A phenylalanine, the first in a run of hydrophobic residues along one β-strand, is the landmark of this site on an acyltransferase from Escherichia coli. The design is a 63-residue minibinder. All structures and changes in binding described here come from computation, with nothing measured at the bench.

Target sequence: MFAPSLGKNTALNKVNAVLLGRGDFIIVGEGISITSNNIWSTGYNSGKPNNGLIIGDHCLIASEVIIRPADGHLVIDIETEQQLNISHRPIIIEPYCWISQRVSILKNVRVGACSIISLGSVVTKSCEKFSSLYGVPAKPIPLDGKMWLRGPGKEAKLIQQYYKERFYNKNN

Starting binder: RKIRIIRGKDYVLVLVDGVLIIQKPDDDENREKVRRRAKRFLKLLKNFNKFDDKDGDVYLVRR

Folding the sequences together gives this model.
């Protein structure tokens, strides 16, 4: 699939996007960075419309990330003949997440805002905002007052401050 | 709000204020249905705390 750069801050020519089912979708917010060689692939979901991906604003997605909102094949209950591996919701990556190289994000996962997913992690469960996720399967640990920063420049700091004000609140 | 719709061979691309939406069309989808789906997705993107609908209706593009 050819996916040219269609927004000021989005370079989707670095992603192989595969939408298998009718009505499947991928939504990419603004300010996204994608390094290279990503695979974003929906799957079989027995006609259910929850087969998609939503990426919030200003996420950084490194190279060789795999995002699968549903499984590529079916697991069938022998007795009922119904599909067991149904996705119940799209994958949602909330704003301002940093997803490192070779991360895999699987069905039903919502990654909370301002989270960091370490290199090589396999994310099978949702996490709260400001989480650090690592491992196979990934385990969340609170970032505890920490936020990633895209770079040392003024614009990067202003964007980080915006998401700090939006999502970080000691009384929430 | 400016909505640009670009139909490719296998997918429909919708551009709204720097947001990109890639959709796999239904056979019956027309430009207005695509626009309505895009507006619904944009609303969902702006409100992340409303993605916990257990029936999946929040995520649907209705057919």
């Amino acid at each position: 699939m050819f996916a040219p750069s269609l927004g000021k801050n989005t370079a989707l020519n670095k992603v192989n996007a595969v939408l298998l089912g009718r009505g499947d979708f991928i939504i990419v917010g603004e300010g996204i960075s994608i390094t290279s060689n990503n695979i974003w692939s929906t799957g079989y979901n027995s006609g259910k419309p929850n087969n998609g991906l939503i990426i919030g604003d200003h996420c950084l997605i490194a190279s060789e990330v795999i995002i699968r909102p549903a499984d590529g094949h079916l697991v069938i209950d022998i007795e009922t003949e119904q599909q067991l591996n149904i996705s119940h919701r799209p994958i949602i990556i909330e704003p301002y997440c940093w997803i490192s190289q070779r991360v895999s994000i699987l069905k039903n996962v919502r990654v909370g805002a301002c989270s960091i997913i370490s290199l090589g992690s396999v994310v099978t469960k949702s996490c709260e905002k400001f989480s650090s996720l690592y491992g196979v399967p990934a385990k969340p640990i609170p970032l505890d007052g920490k936020m990633w920063l895209r770079g040392p420049g003024k614009e990067a700091k202003l964007i980080q401050q915006y998401y700090k004000e939006r999502f970080y609140n000691k009384n929430n | 709000r400016k909505i640009r719709i670009i139909r490719g061979k296998d997918y429909v691309l919708v551009l709204v204020d720097g947001v990109l939406i890639i959709q796999k069309p239904d056979d019956d989808e027309n430009r207005e249905k695509v626009r309505r789906r895009a507006k619904r997705f944009l609303k969902l993107l702006k409100n992340f705390n409303k993605f916990d609908d257990k029936d999946g209706d929040v995520y649907l593009v209705r057919r």

Each mutant carries a set of swaps in the binder and is compared with the parent, the best design so far. The starting design is the first parent, and the prediction cannot place it reliably on the target.

Y11→W/K24→M is predicted to be deleterious. Both swaps fall in binder loops: one enlarges an aromatic ring and drops its hydroxyl, and the other replaces a charged side chain with a hydrophobic one. Neither design docks convincingly, so no contact can account for the loss, and the parent stays.

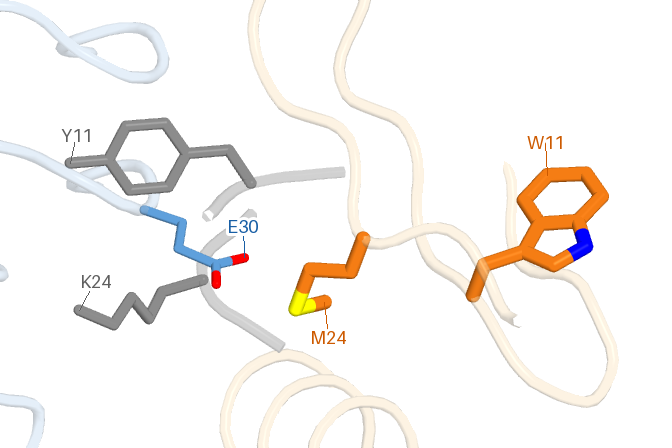
Binder swaps K24→M and Y11→W with target E30; in the close-ups, old side chains are gray, new ones orange and target residues blue. Each close-up shows one of several predicted models, with close polar atoms joined by dashes; the discussion ignores those that don't recur across predictions.

D17→Q/Q23→F is predicted to be neutral. A binder loop loses a negative charge and the third strand gains an aromatic ring. The placement remains uncertain, and neither swap is kept.

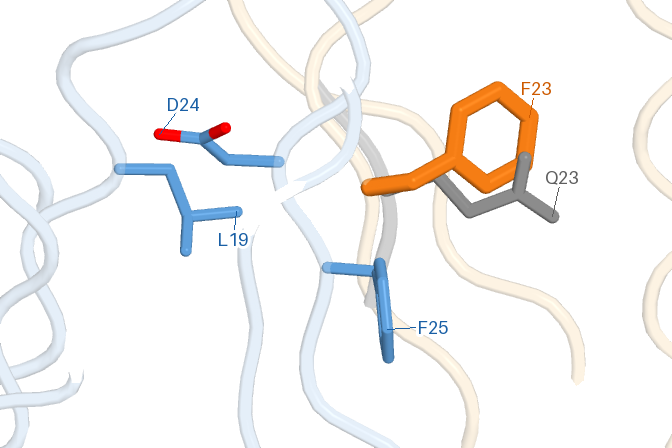
Binder Q23→F with target L19, D24 and F25.

D17→N/I21→M/K24→R underperforms in silico. These are fairly conservative changes: acid to amide and lysine to arginine in the loops, and a branched hydrophobe to a flexible one in the third strand. With no dependable pose, the cost cannot be traced to any one of them.

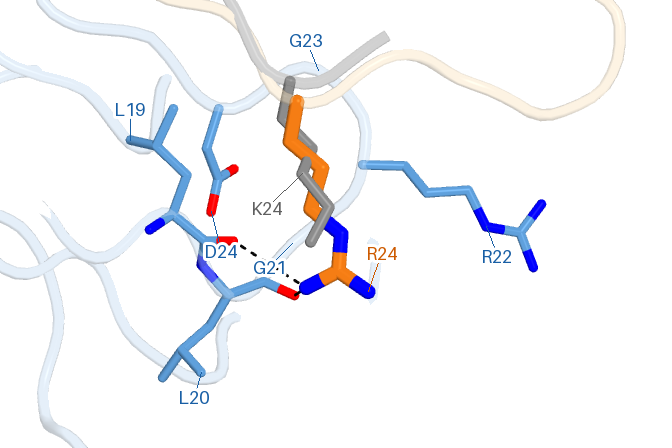
Binder K24→R with the target loop from L19 to D24.

With F41→V/R63→F, the modelled interface deteriorates. The binder's first helix trades a large ring for a small β-branched side chain, a type that helices tend to disfavor, and the C-terminal residue turns from basic to aromatic. The mutant finds no settled position on the target and is dropped.

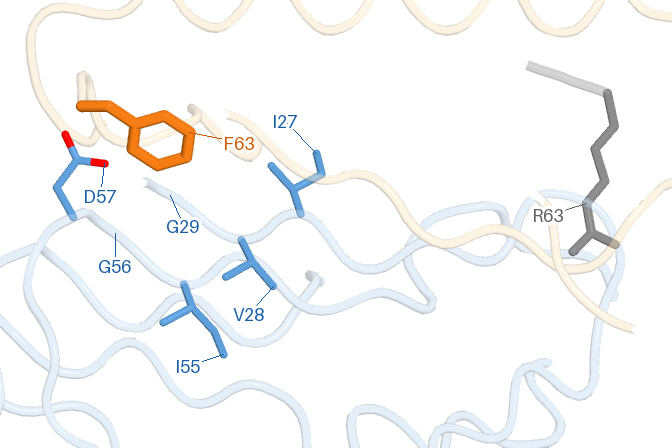
Binder R63→F with target I27 to G29 and I55 to D57.

I22→T/D27→L is predicted to be harmful. The third strand keeps its β-branching but becomes more polar, while a loop aspartate becomes hydrophobic. The docking is too uncertain to show which change matters.

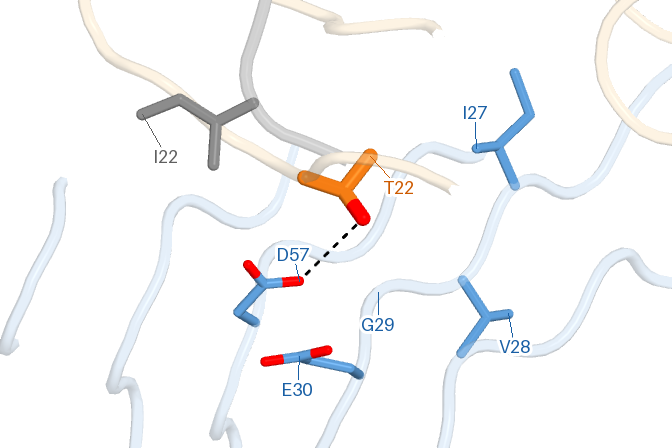
Binder I22→T with target I27, V28, G29, E30 and D57.

I21→V/N49→Q is predicted to destabilize the complex. Each swap is a matter of one carbon, removed from a hydrophobe in the third strand and added to an amide side chain in the first helix. There are again no trustworthy contacts to compare, and the parent is unchanged.

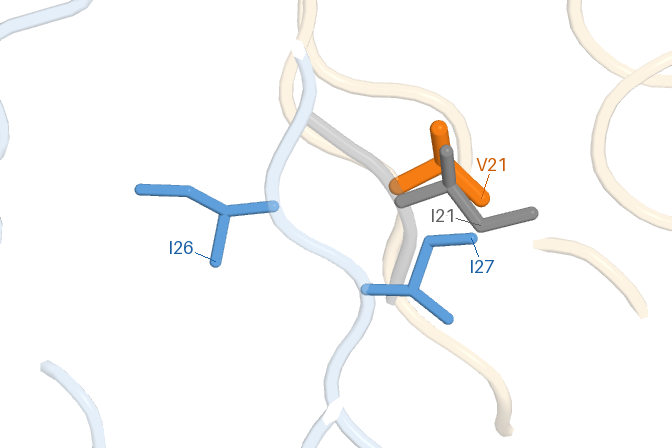
Binder I21→V with target I26 and I27.

For Y11→H/V19→P/K46→F, the prediction is a deleterious change. A loop ring shrinks, the third strand receives a proline, and the first helix exchanges a charge for a ring. Proline has no backbone NH and often disrupts strand pairing, but without a credible pose that is only a possible cause.

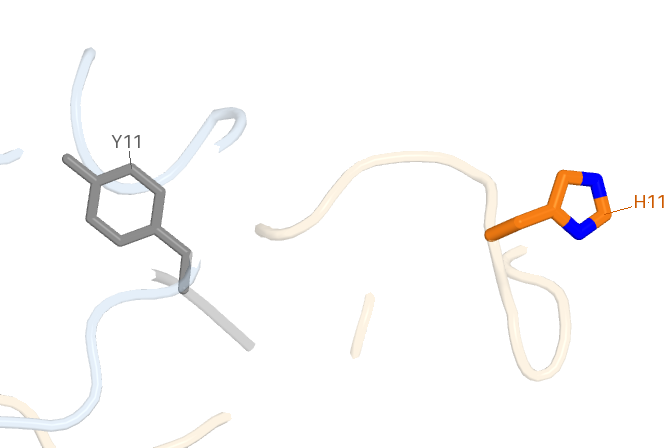
Binder Y11→H, with no target residue near enough to draw.

The mutant D17→P/G18→A underperforms its parent in silico. Both swaps restrict the backbone of the loop leading into the third strand. The stiffer turn may fit the fold less well, though the binder is not placed firmly enough for contacts to say.

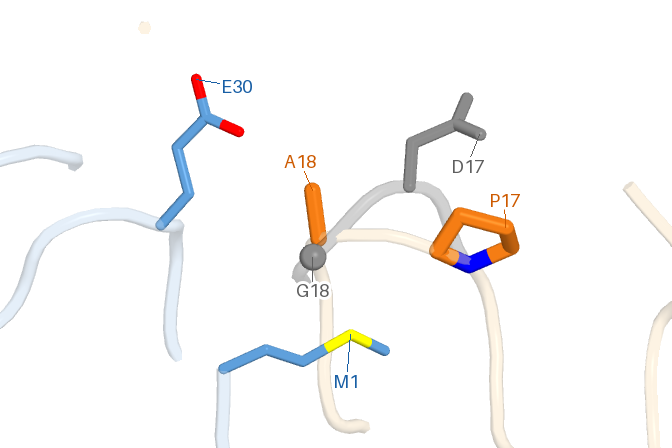
Binder G18→A and D17→P with target M1 and E30.

G18→R/D55→Y/R63→E is predicted to be harmless, though no improvement. All are loop positions. Unlike the parent, this mutant has a pose that can be read: the new R18 rests against target E30, an acidic neighbor that could suit an arginine, while binder Y55 and E63 make no consistent contact. The swaps are not carried forward.

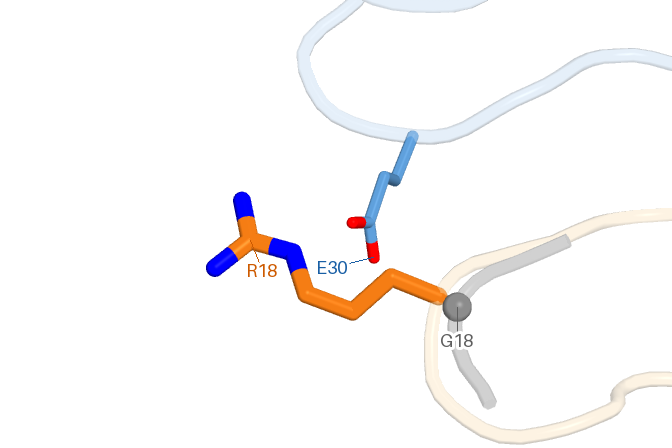
Binder G18→R with target E30.

With I22→F/F48→E, the complex is predicted to be less stable. The third strand gains bulk, and the first helix loses an aromatic ring in exchange for a negative charge. The pose is unresolved and offers no explanation.

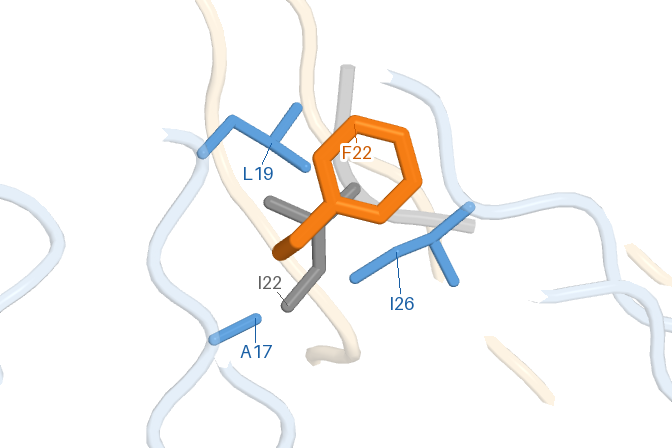
Binder I22→F with target A17, L19 and I26.

L13→I/L60→I comes out as neutral in the prediction. Both swaps move a side-chain branch closer to the backbone without changing size. In the mutant, I13 on the binder's second strand lies against L6 near the target's N-terminus, and I60 in the second helix has no lasting partner. That hydrophobic touch brings no net gain, so the starting design remains the parent.

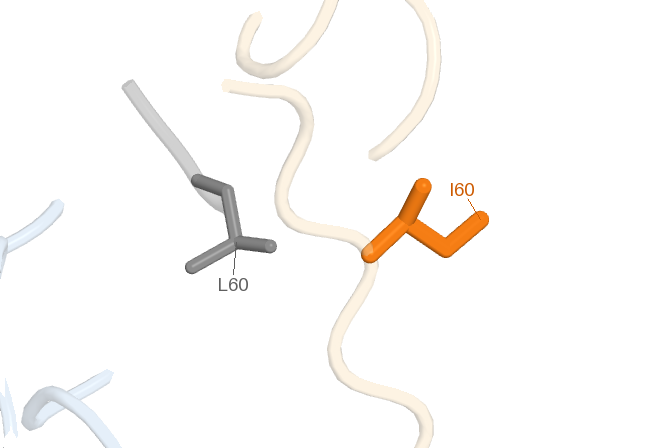
Binder L60→I, with no target residue within drawing range.

K24→L/L60→Y is predicted to be harmful. A loop loses its positive charge and the second helix gains a phenol ring, with no reliable pose resulting. Methionine, arginine and leucine at binder position 24 have now each appeared in a losing mutant, which hints that lysine is preferred, although each came with other swaps.

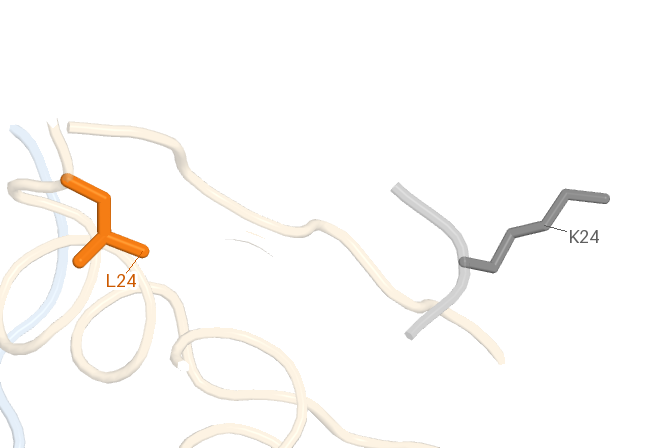
Binder K24→L, with no target residue close enough to show.

V61→L/R62→A outperforms the parent in silico. Both positions are in the binder's second helix, and the previously unplaced binder now takes a defined pose. A62 packs against target F25, the landmark phenylalanine, and its backbone forms a hydrogen bond to target N50. L61 has no steady contact of its own. A methyl group may sit against the ring more easily than a long, charged arginine, and leucine generally suits a helix better than valine, but the effects cannot be separated. This mutant becomes the parent.

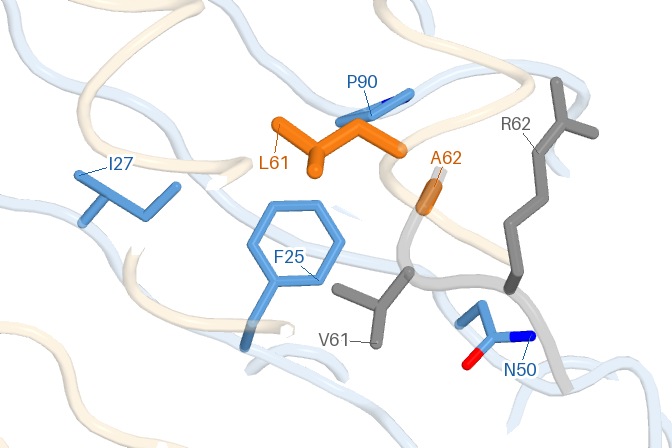
Binder R62→A and V61→L with target F25, I27, N50 and P90.

L15→N/F41→W/K46→R is predicted to destabilize the complex. In the parent, F41 on the first helix covers target F25 and I27, K46 on the same helix only grazes target R166, and L15 on the second strand makes no regular contact with the target. The mutant loses the defined pose altogether. Tryptophan may be too bulky for that hydrophobic patch, or a polar asparagine may unsettle the binder's own packing. The swaps are discarded.

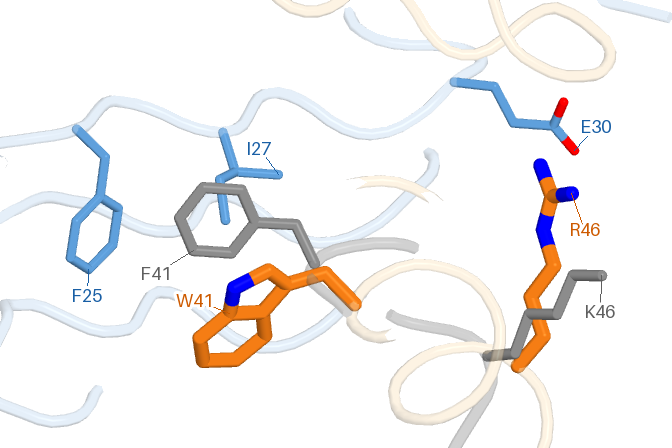
Binder F41→W and K46→R with target F25, I27 and E30.

With F48→V/N49→Q, the modelled interface improves by a large margin. Both residues sit at the end of the first helix. F48 spreads over target I92, E94 and P95 in the parent, whereas V48 touches only I92. The old N49 hydrogen-bonds to target R166 and leans on F167. The longer Q49 instead forms hydrogen bonds to the side chain and backbone of target D57 and packs against D57 and P95, while its own backbone bonds to R166. Elsewhere, binder L44 gains a contact with target I54, and binder V19 leaves target G29.

A plausible reading is that the smaller valine lets the helix settle and leaves room for glutamine beside target P95. N49→Q was also part of a losing mutant on the unplaced starting design, so any benefit from it seems to depend on context. Both swaps pass into the new parent.

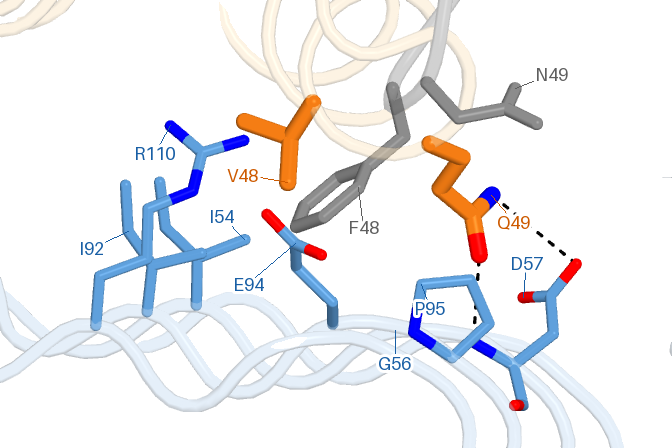
Binder N49→Q and F48→V with target I54, G56, D57, I92, E94, P95 and R110.

F41→M/K50→N/D52→K is predicted to be beneficial. M41 keeps the phenylalanine's contacts with target F25 and I27, using a slimmer and more flexible side chain. At the end of the first helix, K50 merely brushes target R166, while the binder's new N50 forms a hydrogen bond to it. A neutral amide is a more natural partner for arginine than another positive charge, which may explain some of the gain. Loop position 52 has no stable target contact with either charge, and binder L61 now reaches target F25. The swaps are kept together, with no way to divide the credit.

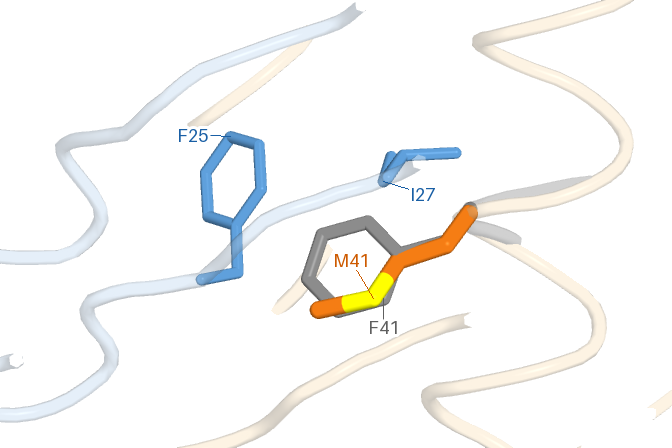
Binder F41→M with target F25 and I27.

L45→F/F51→G underperforms in silico. On the first helix, L45 touches target I27, and the larger F45 extends to G29, I54 and G56 as well. In the following loop, F51 packs on target E94 and F167, but glycine leaves only faint contact with these and R110. Binder D53 exchanges its salt bridge to target R110 for a hydrogen bond from its backbone, and Q49 loses target P95. Binder V48 picks up target E94, and binder K24 gains a main-chain hydrogen bond with target G23. The new contacts apparently do not make up for the missing ring and salt bridge, though F45 could itself be crowding the site. The parent stands.

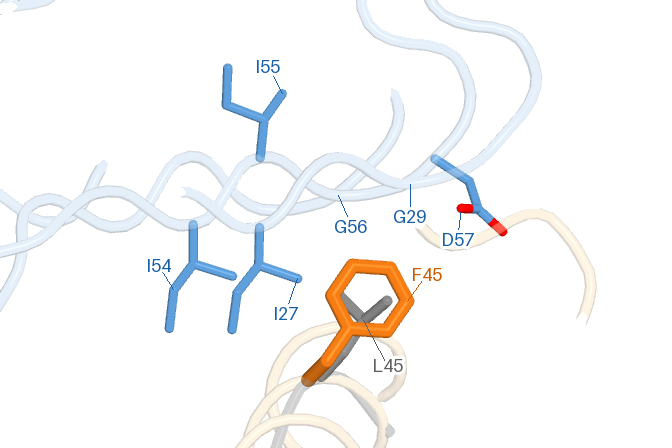
Binder L45→F with target I27, G29 and I54 to D57.

I21→T/F51→R is predicted to be deleterious. I21 on the third strand packs against target I27, while the smaller, polar threonine only skims I26 and I27. R51 retains the contacts with target E94 and F167, adds a salt bridge to E94, and packs against the target's terminal N172, hydrogen-bonding to its backbone. The pose shifts, and binder Q49 gains target G56. The added polar bonds may be a poor trade for hydrophobic packing at the strand, the loop or both, and the swaps are not kept.

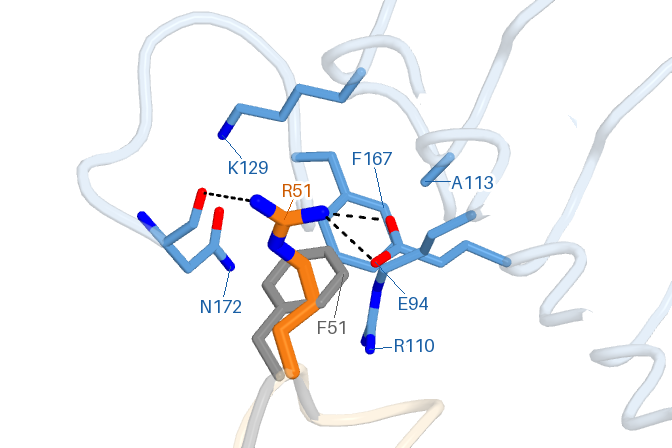
Binder F51→R with target E94, R110, A113, K129, F167 and N172.

The best design overall carries F41→M/F48→V/N49→Q/K50→N/D52→K/V61→L/R62→A. It far outperforms the start in silico, and its interface is predicted with confidence.

Final binder: RKIRIIRGKDYVLVLVDGVLIIQKPDDDENREKVRRRAKRMLKLLKNVQNFKDKDGDVYLLAR

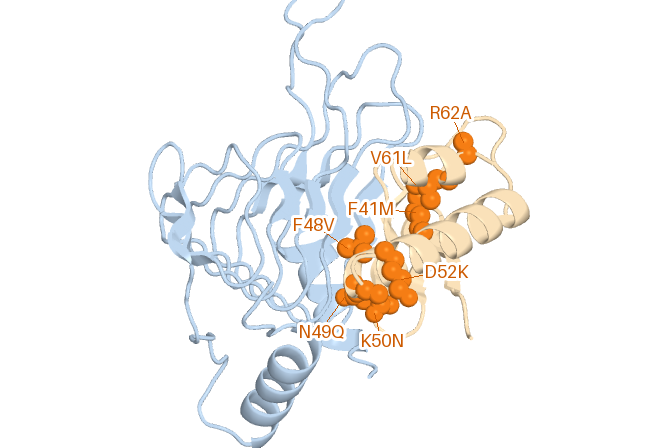
The whole final complex, with the target pale blue, the binder pale orange and side chains that differ from the start as orange spheres.

The predictions favor a binder that pairs with the target's strand and covers the hydrophobic surface beside it. Binder L20 and I22 make main-chain hydrogen bonds with target V28 and I26. Binder Y11 and K24 bond to the backbone of target A17 and L19, respectively, and binder R37 to target G23 and N50. Medium-sized aliphatic side chains supply the cover: binder M41, V58 and L61 on target F25, binder I21, M41 and L45 on target I27, and binder L44 and V48 on target I54, with V48 also on I92. A62, which touches F25 when first introduced, is not among the final contacts.

At the rim, the modelled interface favors amides at binder positions 49 and 50 for target D57 and R166, an aromatic ring at 51 against target E94 and F167, and aspartates at 53 and 55 for salt bridges to target R110 and R89. The predictions lean against larger rings at binder positions 41 and 45, against replacing F51, and against disturbing Y11, I21, I22 or K24. Each of these cautions rests on combined swaps, and several on designs with no reliable pose. Extra contacts alone are best not taken as progress, since mutants that gain them can still be predicted to bind less well.